# A helical minibinder against an RNase H domain protein

The target was an RNase H type-1 domain-containing protein from Lactobacillales. All structures and binding outcomes described here came from computation, not measurement.

Target sequence: MLKVYTDAAVNGNPGSAGIGIVISGNGIYEQLAIPLSGKWDNHSAEWEAMRIAIKWVETNQTLDSLILLYTDSQVVARSISKKYVKNINFKPFLTDCLSSLNHFPFYEIHWIPEKQNKGADNLAKQGLQKAINS

Starting binder: GPLEDAIDATKTQIRILTIALAHFLAKIKEVKRQIAENDDKGSPEYKKLKTLLRILKRFVRLVKARIAYLKRLLAALQAQ

Here is the predicted structure of the unmutated complex.
């Protein structure tokens, strides 16, 4: 069972952004703090965090793995769970996420409170600082 | 504080895994129905369904074991 936590941090709205990803399970422990280029609003940064995390899973996990995805973004969690989003700006993110996830027969995505996502939040802030300093 | 935060996080994980367990059990019922409806037991589709069922049953066992562990952890945390 692999657990994946994602979060994003944005300075402004839109503004500089970073993403944080914590991956644990199946003998793996990874912490990623990634600066984003360009300007991001809060929702799009959360989508990008999940998109990058899912690409990591697709590249690094066998197709018989159980994948549990966690986010404090309700729009990301609901949209992937329903396989639908009304906002046209989020459809490309959703399509890309589902294209990668369709390789795995079993995944779950769940919303969690922000205070239970502190590891990914701290990494997102580190990613943001790298983006500001670059 | 840190103890209350650990209790809350443990409760959240138990709730999430309980929901996931319900989803996997529903998927098993659907896969069993599809197996029963398949007249060609030698077909690639039938073999894929049987493989899918084995993987789903393994995940149910893993999730049940994880829930049981988290319930014991929660009891220990609440006793502090």
């Amino acid at each position: 069972m692999l657990k994946v936590y994602t979060d994003a941090a944005v300075n402004g709205n839109p503004g500089s952004a970073g993403i944080g990803i914590v991956i644990s399970g199946n003998g793996i422990y990874e912490q990623l703090a990634i600066p984003l280029s360009g300007k991001w609003d809060n929702h799009s940064a959360e989508w990008e965090a999940m998109r990058i995390a899912i690409k990591w899973v697709e590249t690094n996990q066998t197709l018989d793995s159980l994948i549990l995805l966690y986010t404090d973004s309700q729009v990301v969690a609901r949209s992937i769970s329903k396989k639908y989003v009304k906002n046209i700006n989020f459809k490309p993110f959703l399509t890309d996420c589902l294209s990668s996830l369709n390789h795995f027969p079993f995944y779950e995505i769940h919303w969690i409170p922000e205070k239970q996502n502190k590891g990914a939040d701290n990494l997102a802030k580190q990613g943001l600082q790298k983006a500001i300093n670059s | 504080g840190p103890l209350e935060d650990a209790i809350d996080a443990t409760k959240t994980q138990i709730r999430i895994l309980t929901i996931a367990l319900a989803h996997f059990l529903a998927k098993i019922k659907e896969v069993k129905r599809q197996i029963a409806e398949n007249d060609d037991k030698g077909s690639p589709e039938y073999k894929k369904l049987k493989t899918l069922l084995r993987i789903l049953k393994r995940f149910v066992r893993l999730v049940k074991a994880r829930i049981a562990y988290l319930k014991r952890l929660l009891a220990a945390l609440q006793a502090q």

The binder laid two helices across the target's strands and adjoining loops. The first ran from target Gln116 past Tyr70 and His110 to Glu108. The second lay against target Phe106, the stretch from Asp64 to Leu66, and Met1. Each trial mutated the parent sequence, meaning the best binder up to that point.

## Isoleucine 16 to phenylalanine, alanine 20 to serine

This pair was predicted to weaken binding greatly. Ile16 had rested on target Tyr70 and His110, and Ala20 on Glu108. The variant could not be placed reliably, so its contacts offered no explanation.

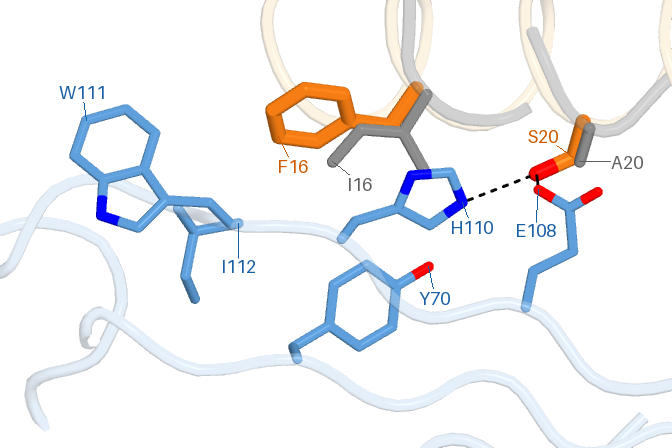
Isoleucine 16 to phenylalanine and alanine 20 to serine (old side chains gray, new orange), with target residues including Tyr70, Glu108 and His110 in blue. Only one of the repeated predictions is pictured each time, with dashes for its possible hydrogen bonds; the text counts only contacts that most of the models share.

## Alanine 20 to histidine, isoleucine 55 to methionine

Computed binding fell sharply. Ala20 had touched target Glu108, and Ile55 target Phe106, but no dependable pose emerged for their replacements. Histidine may have crowded the strands, although neither mutation was tested alone.

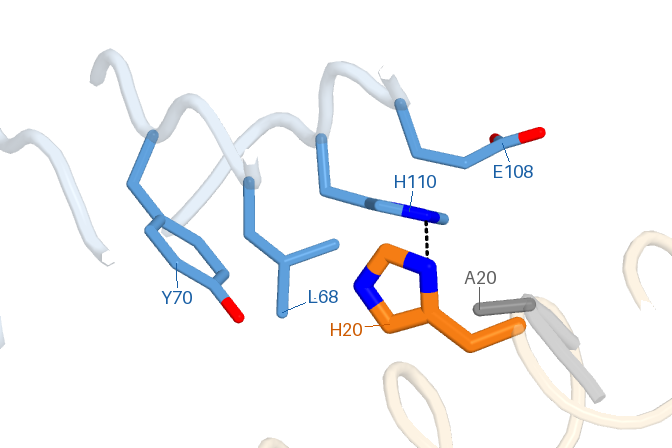
Alanine 20 to histidine, beside target Leu68, Tyr70, Glu108 and His110.

## Glutamine 13 to glutamate, isoleucine 19 to methionine

Together these were computed to be unfavorable. Position 13 exchanged its hydrogen bond and packing with target Tyr70 for a salt bridge to Lys3. Met19 only grazed target His110, against which isoleucine had packed.

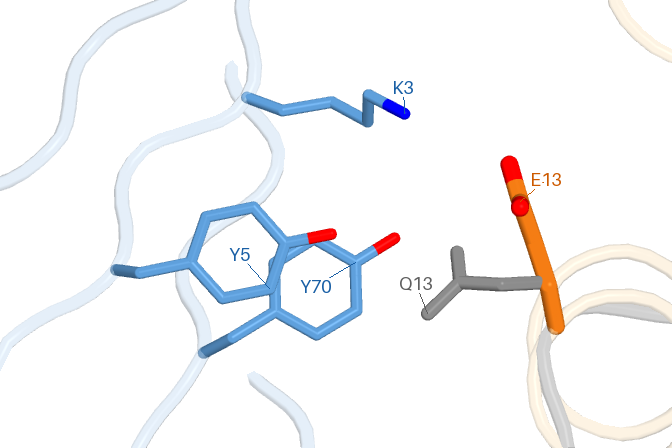
Glutamine 13 to glutamate, with target Lys3, Tyr5 and Tyr70.

## Glutamine 13 to glutamate alone

The single mutation was predicted to strengthen binding, and it entered the parent sequence. Glu13 again left target Tyr70 for Lys3, offering a complementary charge that glutamine lacked. By comparison, methionine 19 appeared to have been the liability in the preceding trial.

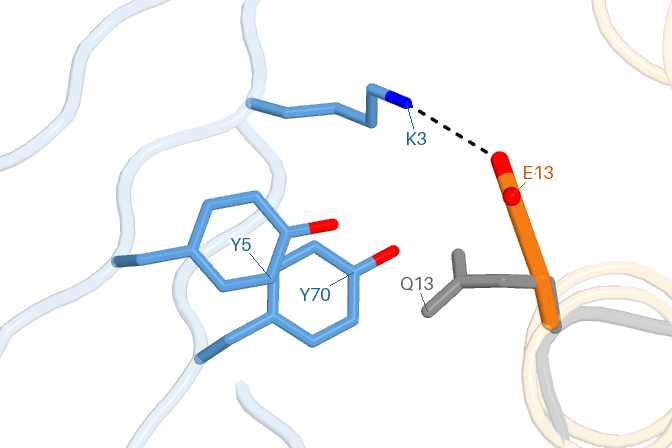
Glutamine 13 to glutamate, near target Lys3, Tyr5 and Tyr70.

## Leucine 17 to arginine

This mutation was computed to be strongly unfavorable. Leu17 had only brushed target Met1 and Leu68, and the variant's placement was uncertain. A long, positive side chain may have been poorly suited to a partly nonpolar site near target Lys3.

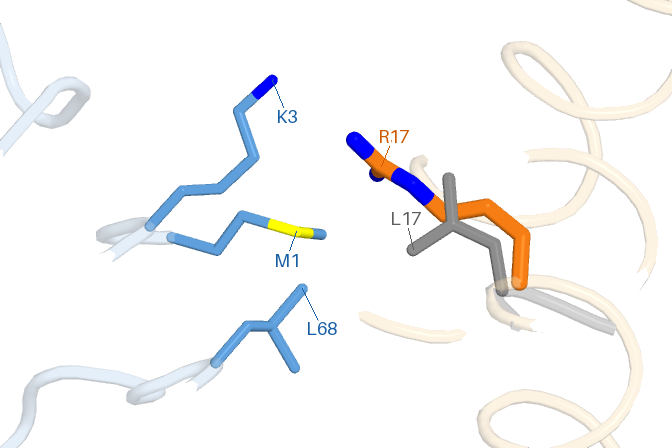
Leucine 17 to arginine, with target Met1, Lys3 and Leu68.

## Phenylalanine 59 to methionine

Computed binding dropped steeply. From the second helix, Phe59 had spanned target Asp64, Ser65, Leu66 and Phe106, whereas methionine reached only Leu66. Binder Arg58 also lost its hydrogen bond to the Asp64 backbone, and Ile19 its contact with target His110. A flexible chain apparently could not replace a flat ring.

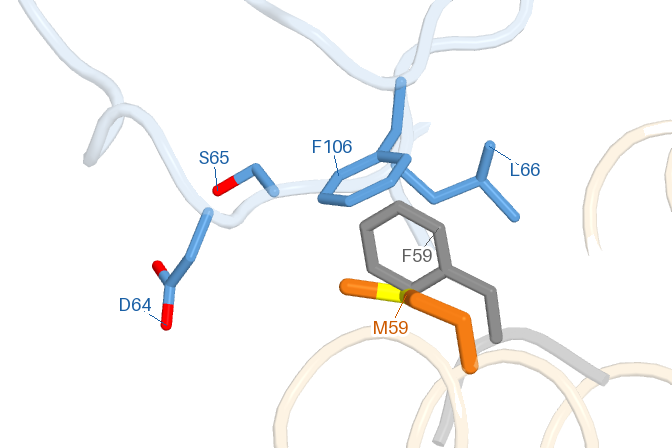
Phenylalanine 59 to methionine, among target Asp64, Ser65, Leu66 and Phe106.

## Leucine 56 to tryptophan, phenylalanine 59 to lysine

The pair was predicted to weaken binding severely. Both original residues had leaned on target Phe106, and the variant had no trustworthy pose. Added bulk at 56, a charged chain replacing the ring at 59, or both could have been responsible.

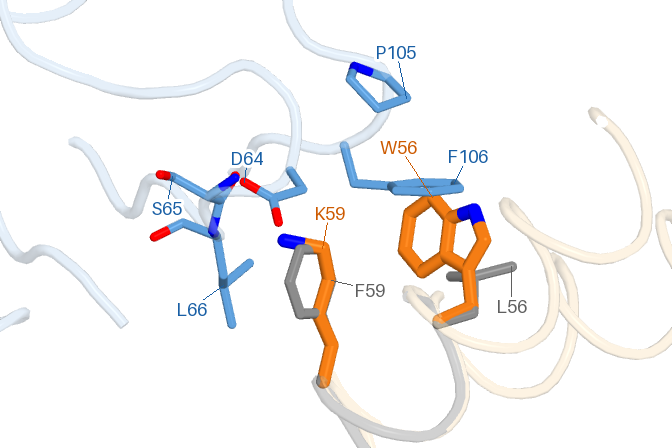
Leucine 56 to tryptophan and phenylalanine 59 to lysine, overlaid on the parent's pose near target Asp64, Leu66 and Phe106.

## Isoleucine 55 to glycine, arginine 58 to histidine

Computed binding stayed about level, and the parent sequence was kept. Gly55 gave up most of isoleucine's contact with target Asp64 and Phe106, and His58 lost the hydrogen bond to Asp64. A new, distant salt bridge between binder Asp5 and target Lys115 may have compensated.

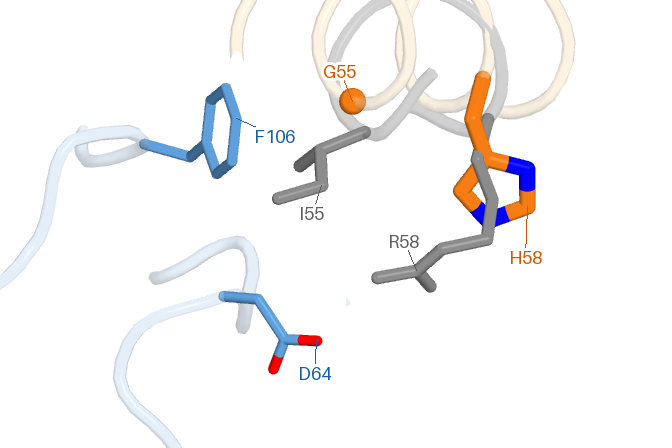
Isoleucine 55 to glycine and arginine 58 to histidine, with target Asp64 and Phe106.

## Phenylalanine 24 to leucine

This mutation was computed to be strongly favorable and was carried forward. Phe24, on the first helix, had lain against target Leu66 and Glu108, while leucine settled on Phe106. Binder His23 joined it there as Leu52 and Leu56 lost that contact. The smaller side chain probably let the helices reseat around the target's ring.

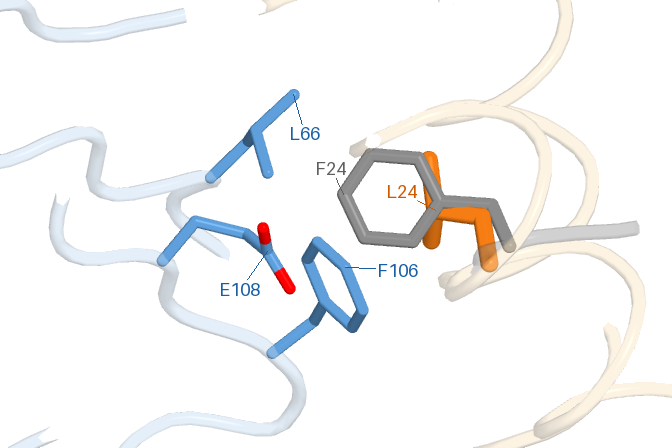
Phenylalanine 24 to leucine, with target Leu66, Phe106 and Glu108.

## Leucine 62 to glutamate

Predicted binding was essentially unchanged, so leucine stayed. Glutamate replaced a glancing contact with target Met1 by a hydrogen bond to its backbone, which perhaps gained little over bonding to water.

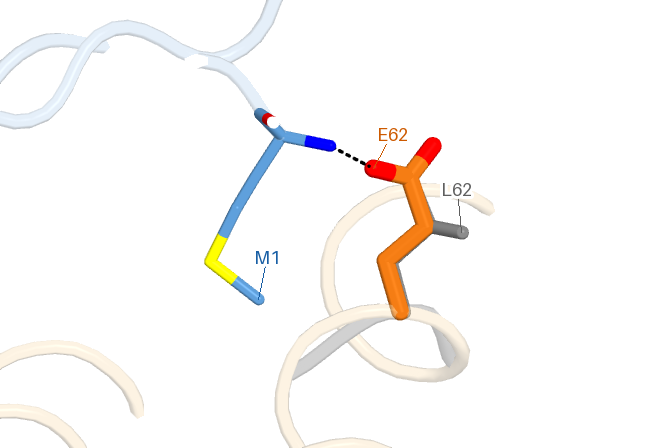
Leucine 62 to glutamate, beside target Met1.

## Leucine 24 to glycine

Computed binding went down. Glycine scarcely reached target Phe106, and binder His23 lost its contact with that ring too. Since leucine outperformed both phenylalanine and glycine, the site seemed to prefer a medium-sized nonpolar side chain.

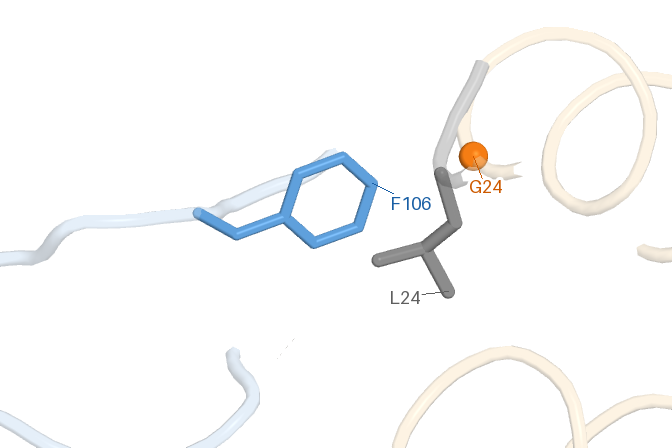
Leucine 24 to glycine, beside target Phe106.

## Phenylalanine 59 to asparagine

Asparagine was predicted to weaken binding greatly. Of the ring's target contacts it kept only Leu66, and binder Arg58 again lost its hydrogen bond to target Asp64. The small amide presumably covered too little of the loop.

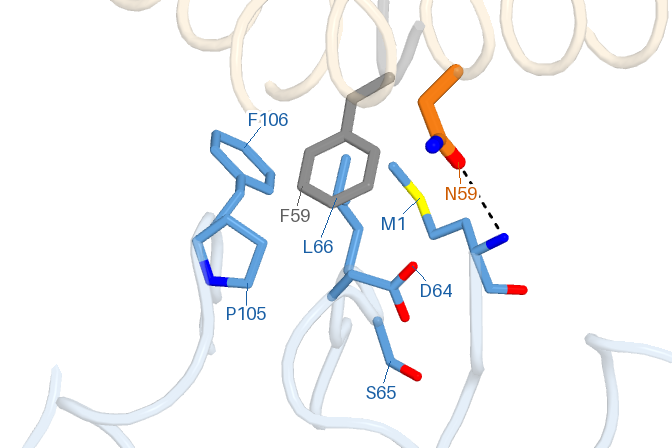
Phenylalanine 59 to asparagine, near target Asp64, Ser65, Leu66 and Phe106.

## Phenylalanine 59 to serine

Serine was computed to be highly unfavorable. It too retained only target Leu66, while binder Ala20 parted from target Glu108. The recurring pattern suggested that a ring's breadth mattered here.

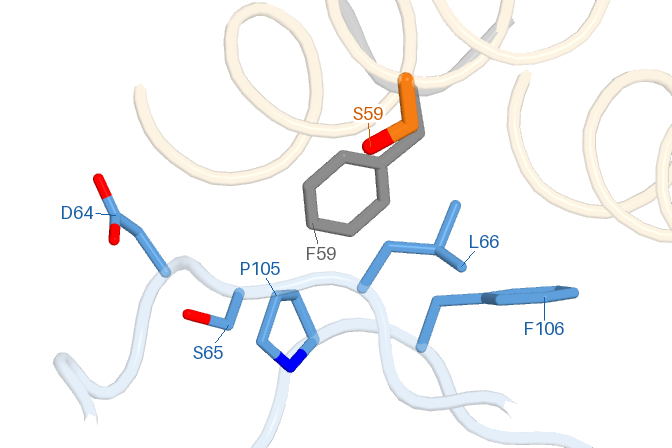
Phenylalanine 59 to serine, near target Asp64, Ser65, Leu66 and Phe106.

## Alanine 20 to valine, arginine 66 to aspartate

Computed binding went up, and both mutations joined the parent sequence. Val20 traded alanine's contact with target Glu108 for packing against Leu68, Phe106 and His110. Arg66 had held a positive charge near target Lys3, whereas aspartate formed a salt bridge with it and still touched Met1. Binder Glu13 also gained a hydrogen bond to target Tyr70. The trial could not separate fuller packing from better charge pairing.

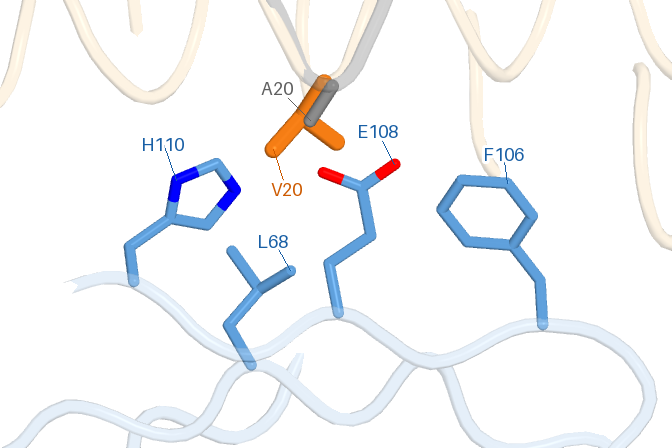
Alanine 20 to valine, among target Leu68, Phe106, Glu108 and His110.

## Leucine 52 to glutamine

This mutation was computed to be roughly neutral and was not retained. Contact with target Pro105 became faint, and binder Val20 slipped off target Phe106, suggesting that neither contact was decisive.

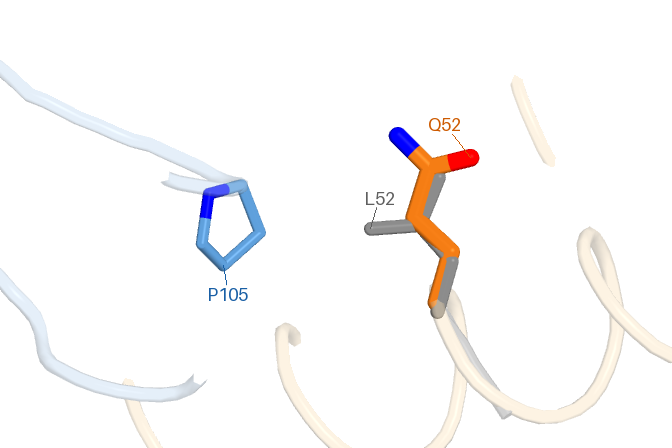
Leucine 52 to glutamine, beside target Pro105.

## Aspartate 5 to tyrosine

Computed binding hardly moved, and aspartate remained. Near the start of the first helix, a salt bridge to target Lys118 gave way to packing against Lys115, Gln116 and Lys118, while binder Ala9 left Gln116. Gains and losses seemed to balance.

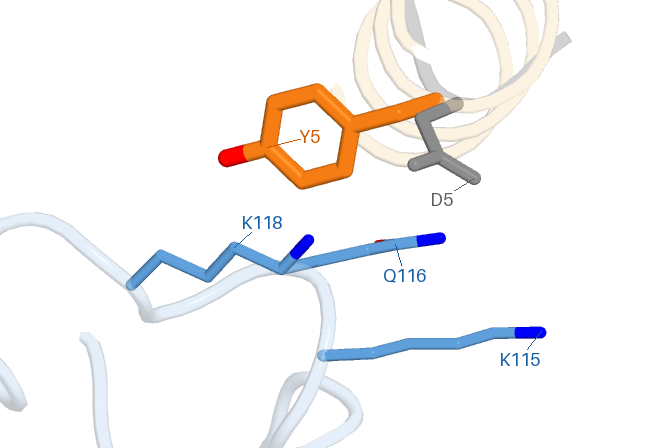
Aspartate 5 to tyrosine, with target Lys115, Gln116 and Lys118.

## Histidine 23 to arginine, phenylalanine 59 to histidine

The pair was predicted to leave binding much the same and was not adopted. Arg23 preserved histidine's packing and replaced its hydrogen bond to target Glu108 with a salt bridge. His59 touched target Leu66 and hydrogen-bonded to the backbones of Asp64 and Leu66. A polar ring may have substituted adequately, or Arg23 may have masked a loss.

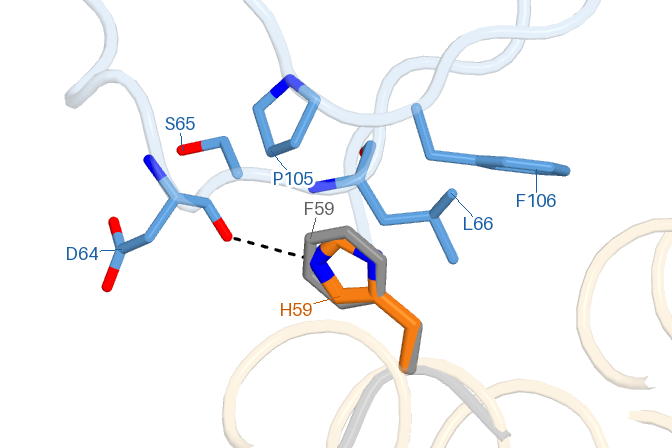
Phenylalanine 59 to histidine, near target Asp64, Ser65, Leu66 and Phe106.

## Aspartate 66 to glutamate

Computed binding held steady, and the parent sequence stood. Both acids touched target Met1 and paired with Lys3, so the extra length appeared unimportant.

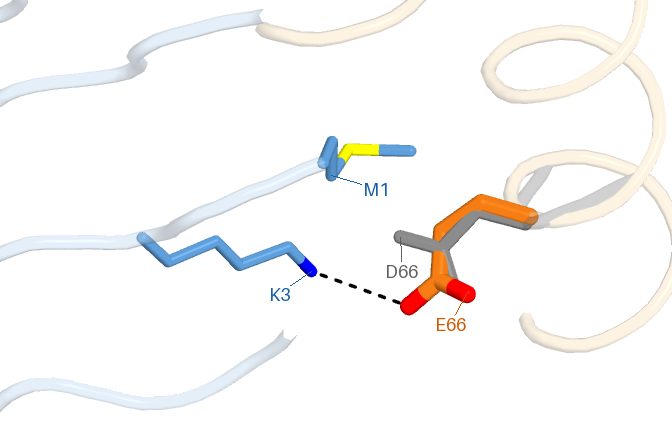
Aspartate 66 to glutamate, with target Met1 and Lys3.

## The resulting design and the target's preferences

Best sequence overall: GPLEDAIDATKTEIRILTIVLAHLLAKIKEVKRQIAENDDKGSPEYKKLKTLLRILKRFVRLVKADIAYLKRLLAALQAQ

This design differed from the start by Glu13, Val20, Leu24 and Asp66. It was predicted to bind far more strongly, through a confidently modelled interface.

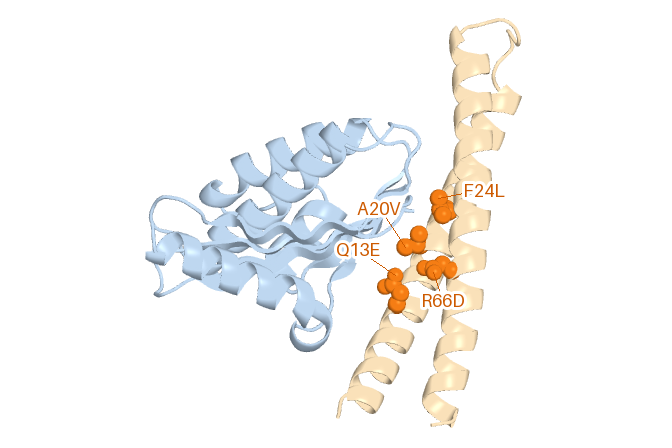
The whole final complex, with the target pale blue, the binder pale orange and side chains that differ from the start as orange spheres.

The predictions favored a nonpolar center, with medium-sized leucine at binder position 24 against target Phe106 and a ring at 59 across target Asp64 to Leu66. Phenylalanine was the best-supported ring, since histidine was tested only alongside Arg23. Branched side chains at 16, 19 and 20 covered the strands around target His110.

Around that center, the predictions favored acids facing target Lys3, at position 13 and possibly at 66, where aspartate's effect was inseparable from that of Val20. Binder Thr12, His23 and Arg58 supplied hydrogen bonds to target Gln116, Glu108 and Asp64, respectively. Positions 5, 52 and 62, and 55 with 58, tolerated the changes tried.

The predictions argued against side chains without a ring at 59, glycine or phenylalanine at 24, arginine at 17 and probably methionine at 19. Phenylalanine at 16 and serine or histidine at 20 were also suspect, though seen only in paired mutations.